The target is uroporphyrin-III methyltransferase.

Target sequence: MIIHCKRAYEAASAGDGQRFLVDRLWPRGVSREQLQAQWLKDVAPSTELRQWFDHRAERWDAFRQRYQQELAAHPQLLAPLRDALDAGPVTLVYGARDTEHNQAVALREYLLSHPRRTP

Starting nanobody sequence: QWQLVESGGGLVQAGGSLRLSCTASGFTASDYGFGWYRQTAGNEREWVAFINKSGRTNYADSVKGRFTISRDNAKNTVYLQMNSLKPEDTAVYYCATDALYGRNYEYGKVYWGQGTPVTVSS

The predicted pose of the binder on its target:
Amino acid sequence: MIIHCKRAYEAASAGDGQRFLVDRLWPRGVSREQLQAQWLKDVAPSTELRQWFDHRAERWDAFRQRYQQELAAHPQLLAPLRDALDAGPVTLVYGARDTEHNQAVALREYLLSHPRRTP
Amino acid sequence: QWQLVESGGGLVQAGGSLRLSCTASGFTASDYGFGWYRQTAGNEREWVAFINKSGRTNYADSVKGRFTISRDNAKNTVYLQMNSLKPEDTAVYYCATDALYGRNYEYGKVYWGQGTPVTVSS
């Protein structure tokens, strides 16, 4: 599988493959036509977890662990992503300004470490 | 050490053909999906073709019907056959995989080869 992460405010490009928005909140000022992404709202971290994390980098390790628990509890929600990854590259789109400590990065790490079948 | 090495690029006339190779070392290529990408100066890399672990293929609309991705698992190699080449196919071509998780999260990036340049003259 090939998984990219890209901010919602960066232009979509031909290298992105299938695009999925992994935020509970729609990015301000971006239309559906501009974003060109399927919204996977329910894959995004819970509202409680997102608000607790509050973009605080010192909470990153704990955020990753808690988010992985949320993903593991509802594996059926990943089916659109796993089907897309079988067909080509995927771009996880996110709104956060921190390009290294956000839910798209944590989701990518989860998908890579939990393939549909272990290699 | 994981490594991807592309080869087979060069100069070709419009309407011609080239076959690119991507040889993997340090891991078993048959366990992973691979993509071909291309890049022109000043632009982001553009996805071109994909082959998954089971041999299912997919292509960008701009190359569909002209390019074919394939694999030879015995040679640990992925190919891109490029037919009916056009000047707009001029780019540096890269193969890529995002297959091995055994790296920690700080290194969880897509693996790229060094690229092989293709020039299509009119």

All structures and binding outcomes here come from computed models of the interface, not from measurement.

What do the binder edits F50W/G108R, in CDR2 and CDR3, do to the starting design?

Result: Predicted binding is greatly reduced, so the starting design remains the parent sequence, the best so far. Binder F50 rests against target I2, A87, G88 and P89, while binder G108 grazes target R108. The variant has no reliable pose; a bulkier ring or two neighbouring positive charges could be responsible.

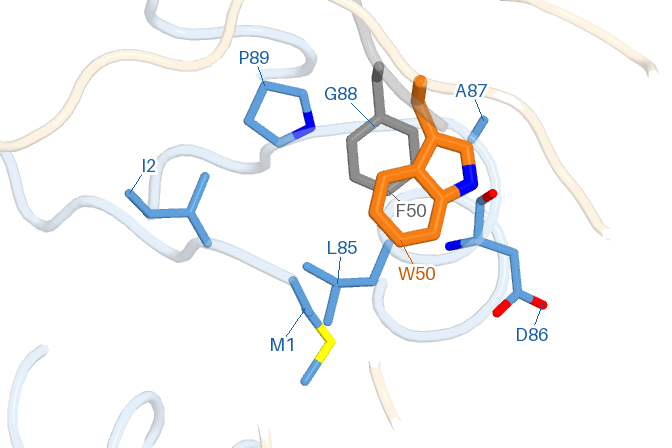
F50W near target I2 and A87 to P89, with the old side chain gray, the new one orange and target residues blue. Only one of the repeated predictions is pictured each time, with dashes for its possible hydrogen bonds; the text follows the consensus of the predictions, so the two can differ.

How does G33R/A96L, in CDR1 and CDR3, fare?

Result: The predicted effect is strongly negative. Binder G33 and A96 lightly touch target M1 and I2, respectively. Long side chains may not fit there, though the variant's placement is too uncertain to tell.

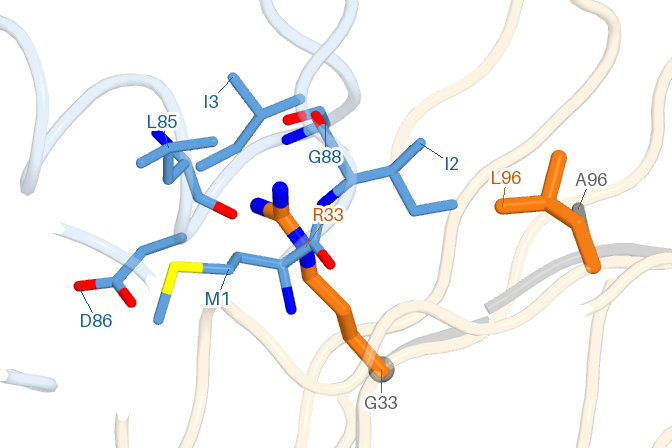
G33R/A96L laid onto the parent's pose, near target M1 and I2.

What follows from D98I/V110N, both in CDR3?

Result: Predicted affinity is much lower. Binder D98 forms a salt bridge with target R108, hydrogen-bonds to the backbone of I3 and M1, and packs against I2 and L112. Binder V110 lies against target I2 and H4. The edits remove a paired charge and make a nonpolar contact polar, and either could hurt.

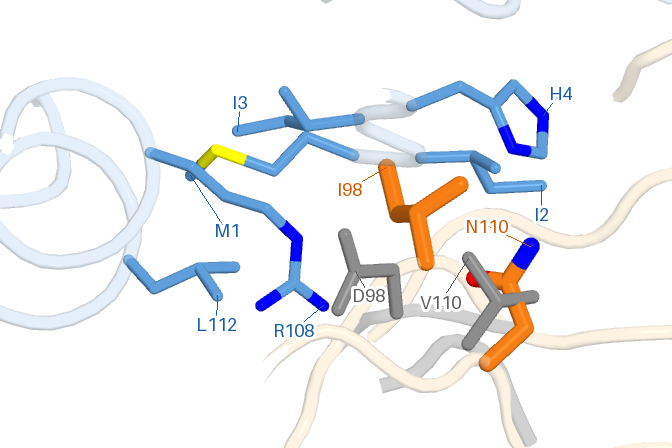
D98I/V110N laid onto the parent's pose, near target I2, H4 and R108.

What about G35I/V110E, in CDR1 and CDR3?

Result: The modelled interface deteriorates sharply, leaving no dependable pose. Both binder positions border target I2, where isoleucine may add too much bulk and glutamate may bury an unpaired charge.

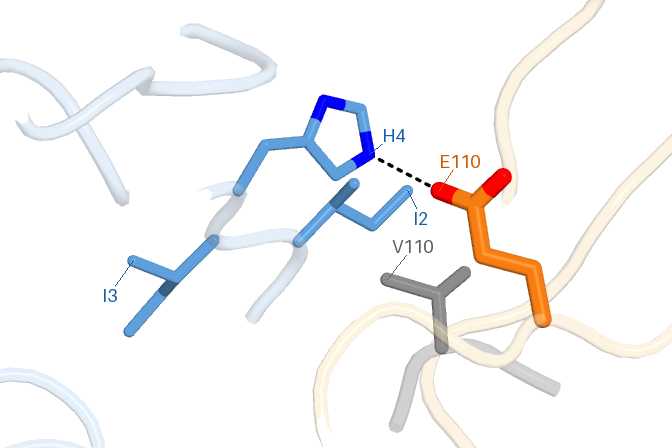
V110E beside target I2, I3 and H4.

How does R56N/D98S, replacing two charged residues, compare?

Result: Predicted binding is much reduced. In the parent sequence, CDR2 residue R56 leans on target A87. Asparagine may not reach as far, and serine at binder position 98 cannot form the salt bridge.

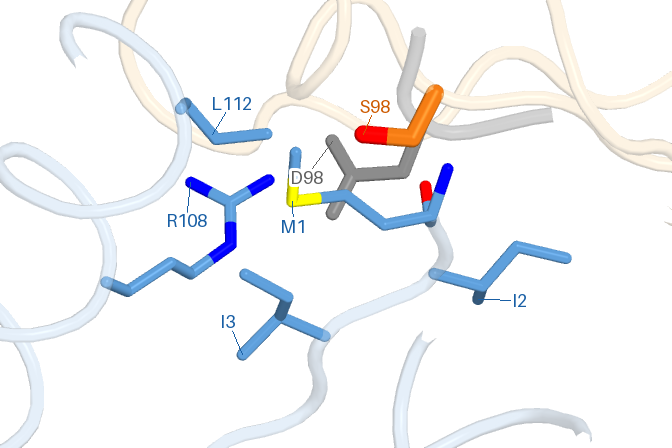
D98S laid onto the parent's pose, near target I3 and R108.

What happens with S54R/Y101N, in CDR2 and CDR3?

Result: Predicted binding is improved, and this variant becomes the parent sequence. Binder S54 had no stable contact, whereas R54 forms a salt bridge with target D86. Binder N101 gives up the tyrosine's faint contacts with target L112 and S113, while binder L100 gains packing against S113. The new charge pair is a plausible cause, but neither edit is tested alone.

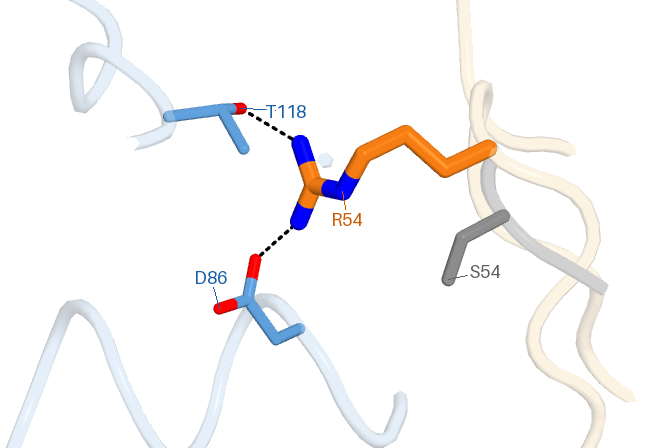
S54R with target D86 and T118.

Where does R54T/D98M lead?

Result: Predicted affinity is far lower. Neither threonine nor methionine is charged, so the loss probably reflects the missing salt bridges to target D86 and R108.

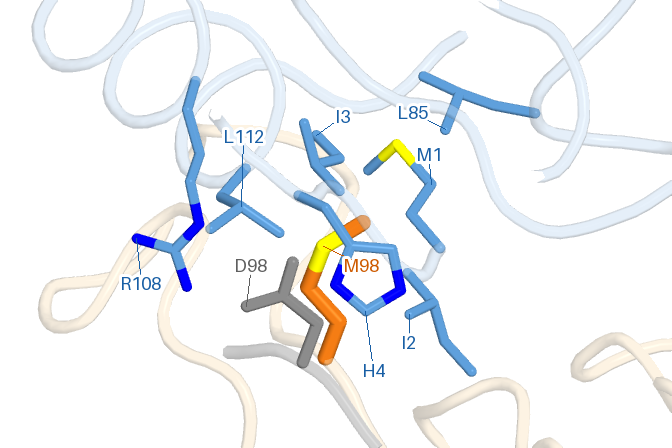
D98M laid onto the parent's pose, near target I3, R108 and L112.

What is the effect of G33Y/R54S?

Result: The predicted effect is large and negative. Restoring serine removes the binder's charge pair with target D86. Since the starting design holds a pose with serine and this variant does not, crowding of target M1 and I2 by tyrosine may also contribute.

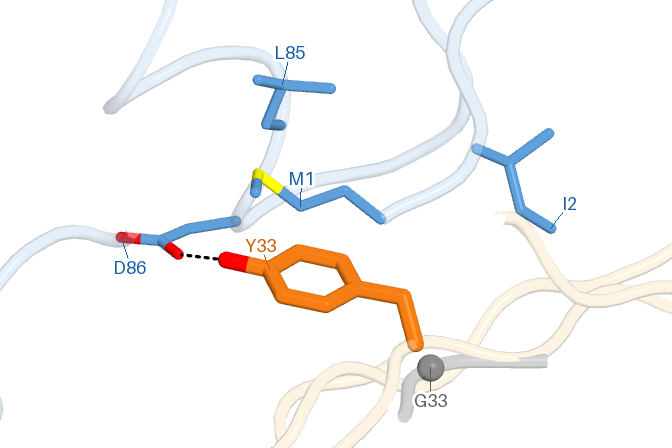
G33Y near target M1, I2, L85 and D86.

How does the model respond to F50M/A96Y?

Result: The modelled interface deteriorates severely, with no trustworthy placement. Both binder positions adjoin target I2. Flexible methionine may replace the flat ring poorly, and tyrosine may overfill the space around alanine.

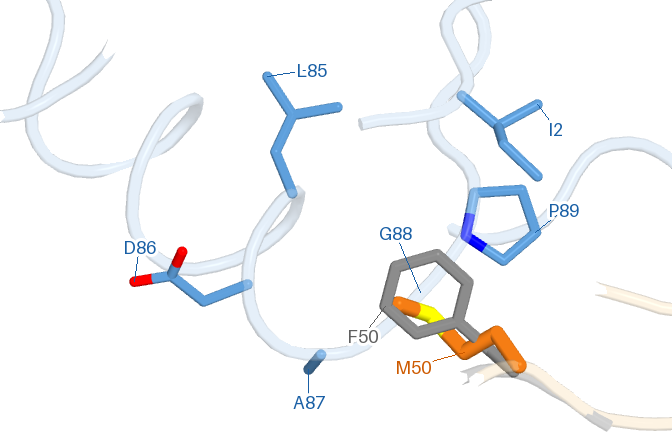
F50M laid onto the parent's pose, near target I2 and P89.

And F34I/F50H, which replaces phenylalanines in CDR1 and CDR2?

Result: Predicted binding is sharply reduced. Binder F34 only brushes target I2, while F50 covers the largely nonpolar patch of target I2 and A87 to P89. Histidine may be too polar there, and isoleucine could disturb the nanobody's own packing.

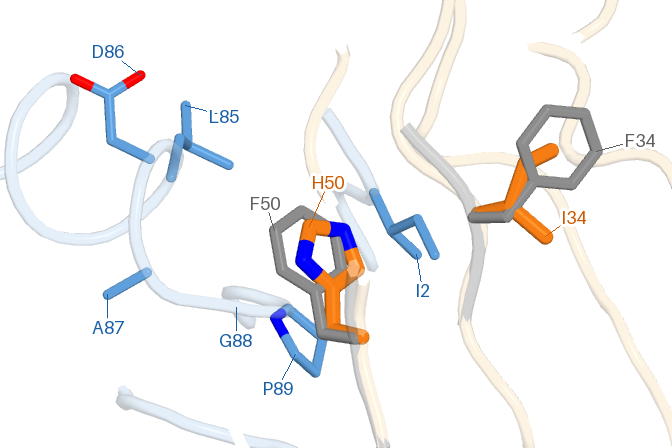
F34I/F50H laid onto the parent's pose, near target I2 and A87 to P89.

What comes of G35E/D98N?

Result: Predicted affinity is much lower. Asparagine keeps roughly the shape of binder D98 but lacks the charge that pairs with target R108. Glutamate also brings bulk and charge close to target I2, so the two effects cannot be separated.

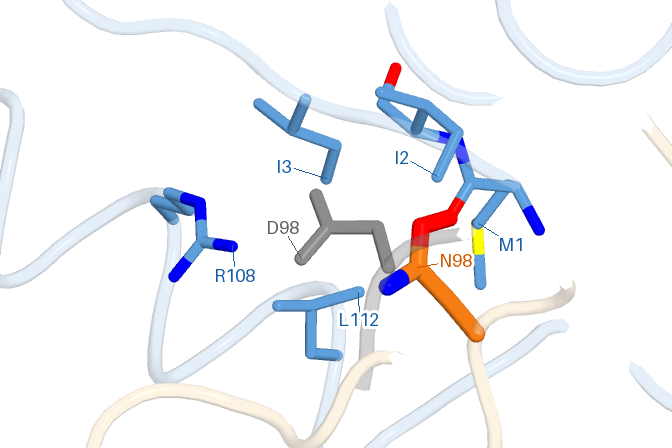
D98N among target I2, I3, R108 and L112.

How does R54Y/D98K perform?

Result: The predicted effect is strongly negative. The binder loses its charged partners for target D86 and R108, and lysine may additionally repel that arginine.

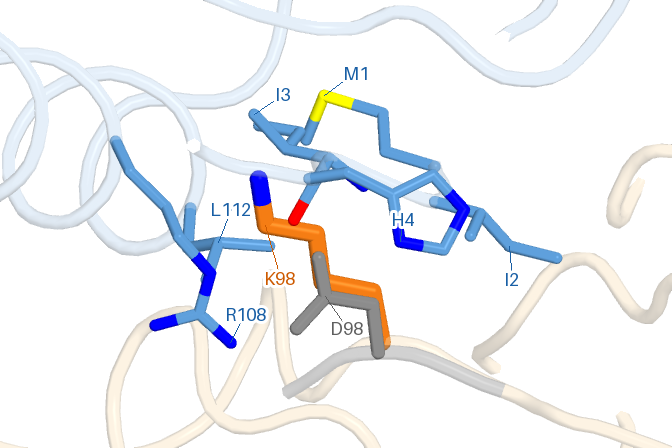
D98K laid onto the parent's pose, near target I3 and R108.

What does N52K/L100R, in CDR2 and CDR3, bring?

Result: The modelled interface deteriorates greatly, and no clear pose emerges. In the parent sequence, N52 hydrogen-bonds to the backbone of target D86, and binder L100 sits against target L112 and S113. Long, charged side chains may suit neither the short polar link nor the leucine's packing.

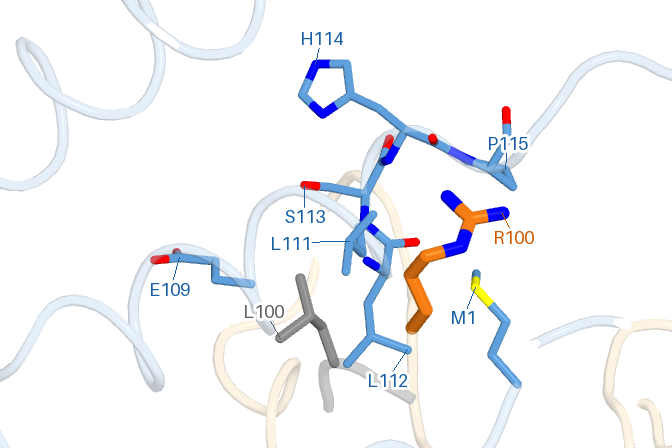
L100R laid onto the parent's pose, near target L112 and S113.

What happens with G33A/V110I, in CDR1 and CDR3?

Result: Predicted affinity is much higher, and both edits enter the parent sequence. Binder A33 now packs against target M1, which glycine only grazed. Binder I110 keeps valine's contact with target H4, though not with I2 in this model. Each edit adds a single carbon, which may tighten the fit without crowding, but their separate shares are unknown.

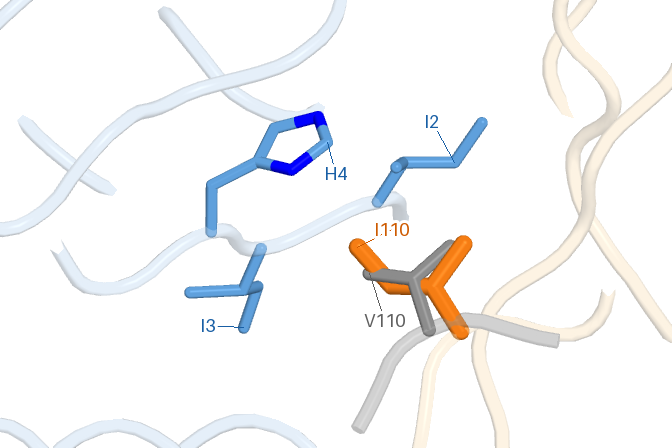
V110I beside target I2, I3 and H4.

How does A99G/Y105P, both in CDR3, turn out?

Result: The predicted effect is positive, making this variant the parent sequence. Binder position 99 shifts its faint contact from target R108 to L112. Binder P105 loses the tyrosine's packing against target E109 and only skims R64, while binder L100 no longer packs against target S113. These contacts do not explain the gain; a change in loop shape might.

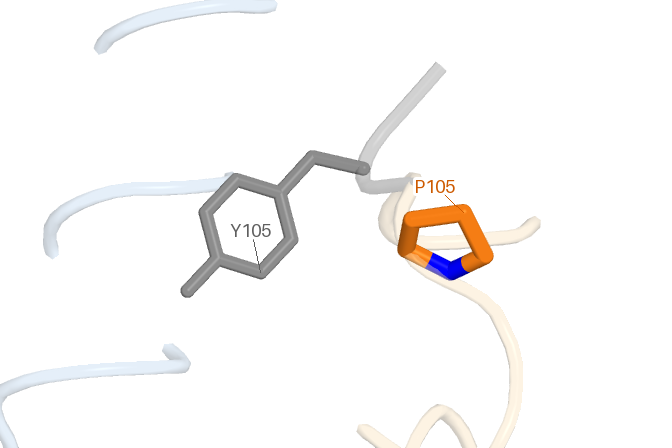
Y105P, with the old binder laid onto the new pose and no target residue close enough to draw.

What about F34M/E106Y, in CDR1 and CDR3?

Result: Predicted binding is essentially unchanged, and the edits are not kept. Binder M34 brushes target I2 just as phenylalanine did. Binder Y106 packs against target R64, where glutamate had no lasting contact, so an added contact need not mean a net gain.

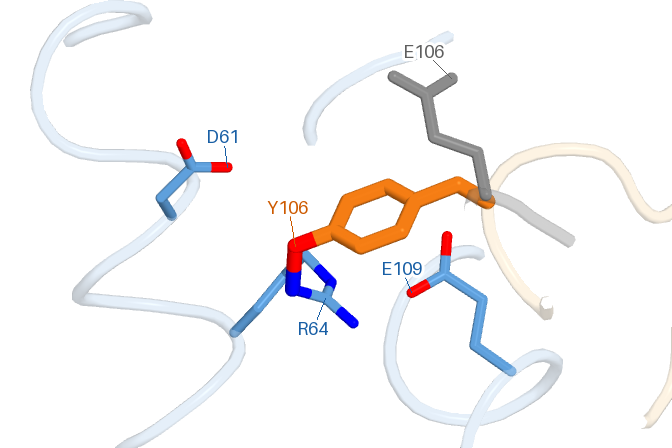
E106Y with target D61, R64 and E109.

How does R56Y/D98Y, introducing two tyrosines, compare?

Result: Predicted binding is greatly reduced, with no reliable pose. Binder R56 rested on target A87, and how tyrosine behaves there is unclear. At binder position 98, a large neutral ring cannot keep the salt bridge to target R108 and may crowd the I3 backbone.

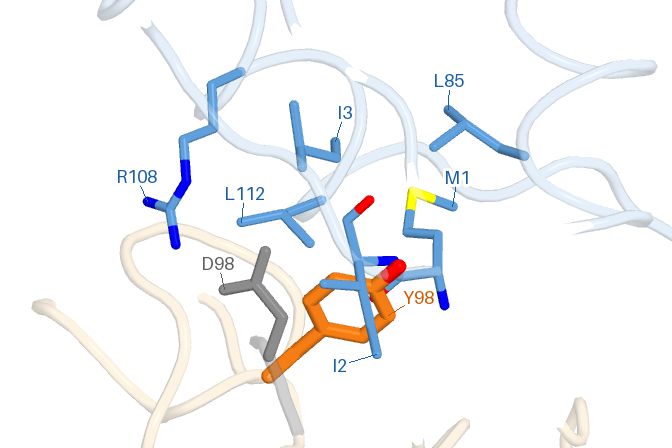
D98Y laid onto the parent's pose, near target I3, R108 and L112.

The best design overall carries G33A/S54R/A99G/Y101N/Y105P/V110I. Its interface is confidently modelled, and its predicted binding is far better than that of the starting design.

Final sequence: QWQLVESGGGLVQAGGSLRLSCTASGFTASDYAFGWYRQTAGNEREWVAFINKRGRTNYADSVKGRFTISRDNAKNTVYLQMNSLKPEDTAVYYCATDGLNGRNPEYGKIYWGQGTPVTVSS

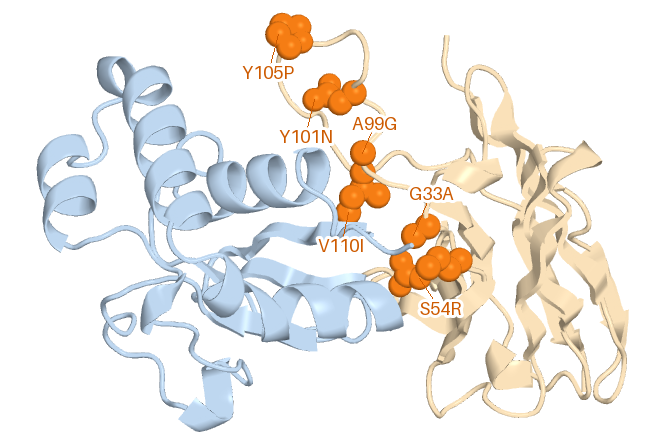
The final complex, with the target pale blue, the binder pale orange and side chains that differ from the start as orange spheres.

The predictions favor a binder that surrounds the target's N-terminal residues with closely fitting nonpolar side chains. In the final model, binder A33 meets target M1, I110 meets target I2 and H4, and F50 spans target I2 and A87 to P89. They also favor two charge pairs: binder D98 with target R108, and binder R54 with target D86. Every variant replacing D98 or F50 fares far worse, although each carries a second edit.

Around this core, binder N52 and N58 supply short polar side chains that hydrogen-bond to the target backbone at D86 and A87. The unedited framework contributes too, with aromatic Y37 and W112 on target H4, W47 on target P89, and acidic E44 paired with target K6.

The predictions tolerate glycine at binder position 99 and proline at 105. Judging from paired edits, they disfavor bulky or charged residues at binder positions 33, 35 and 96, polar ones at 110, and long positive ones at 52, 100 and 108.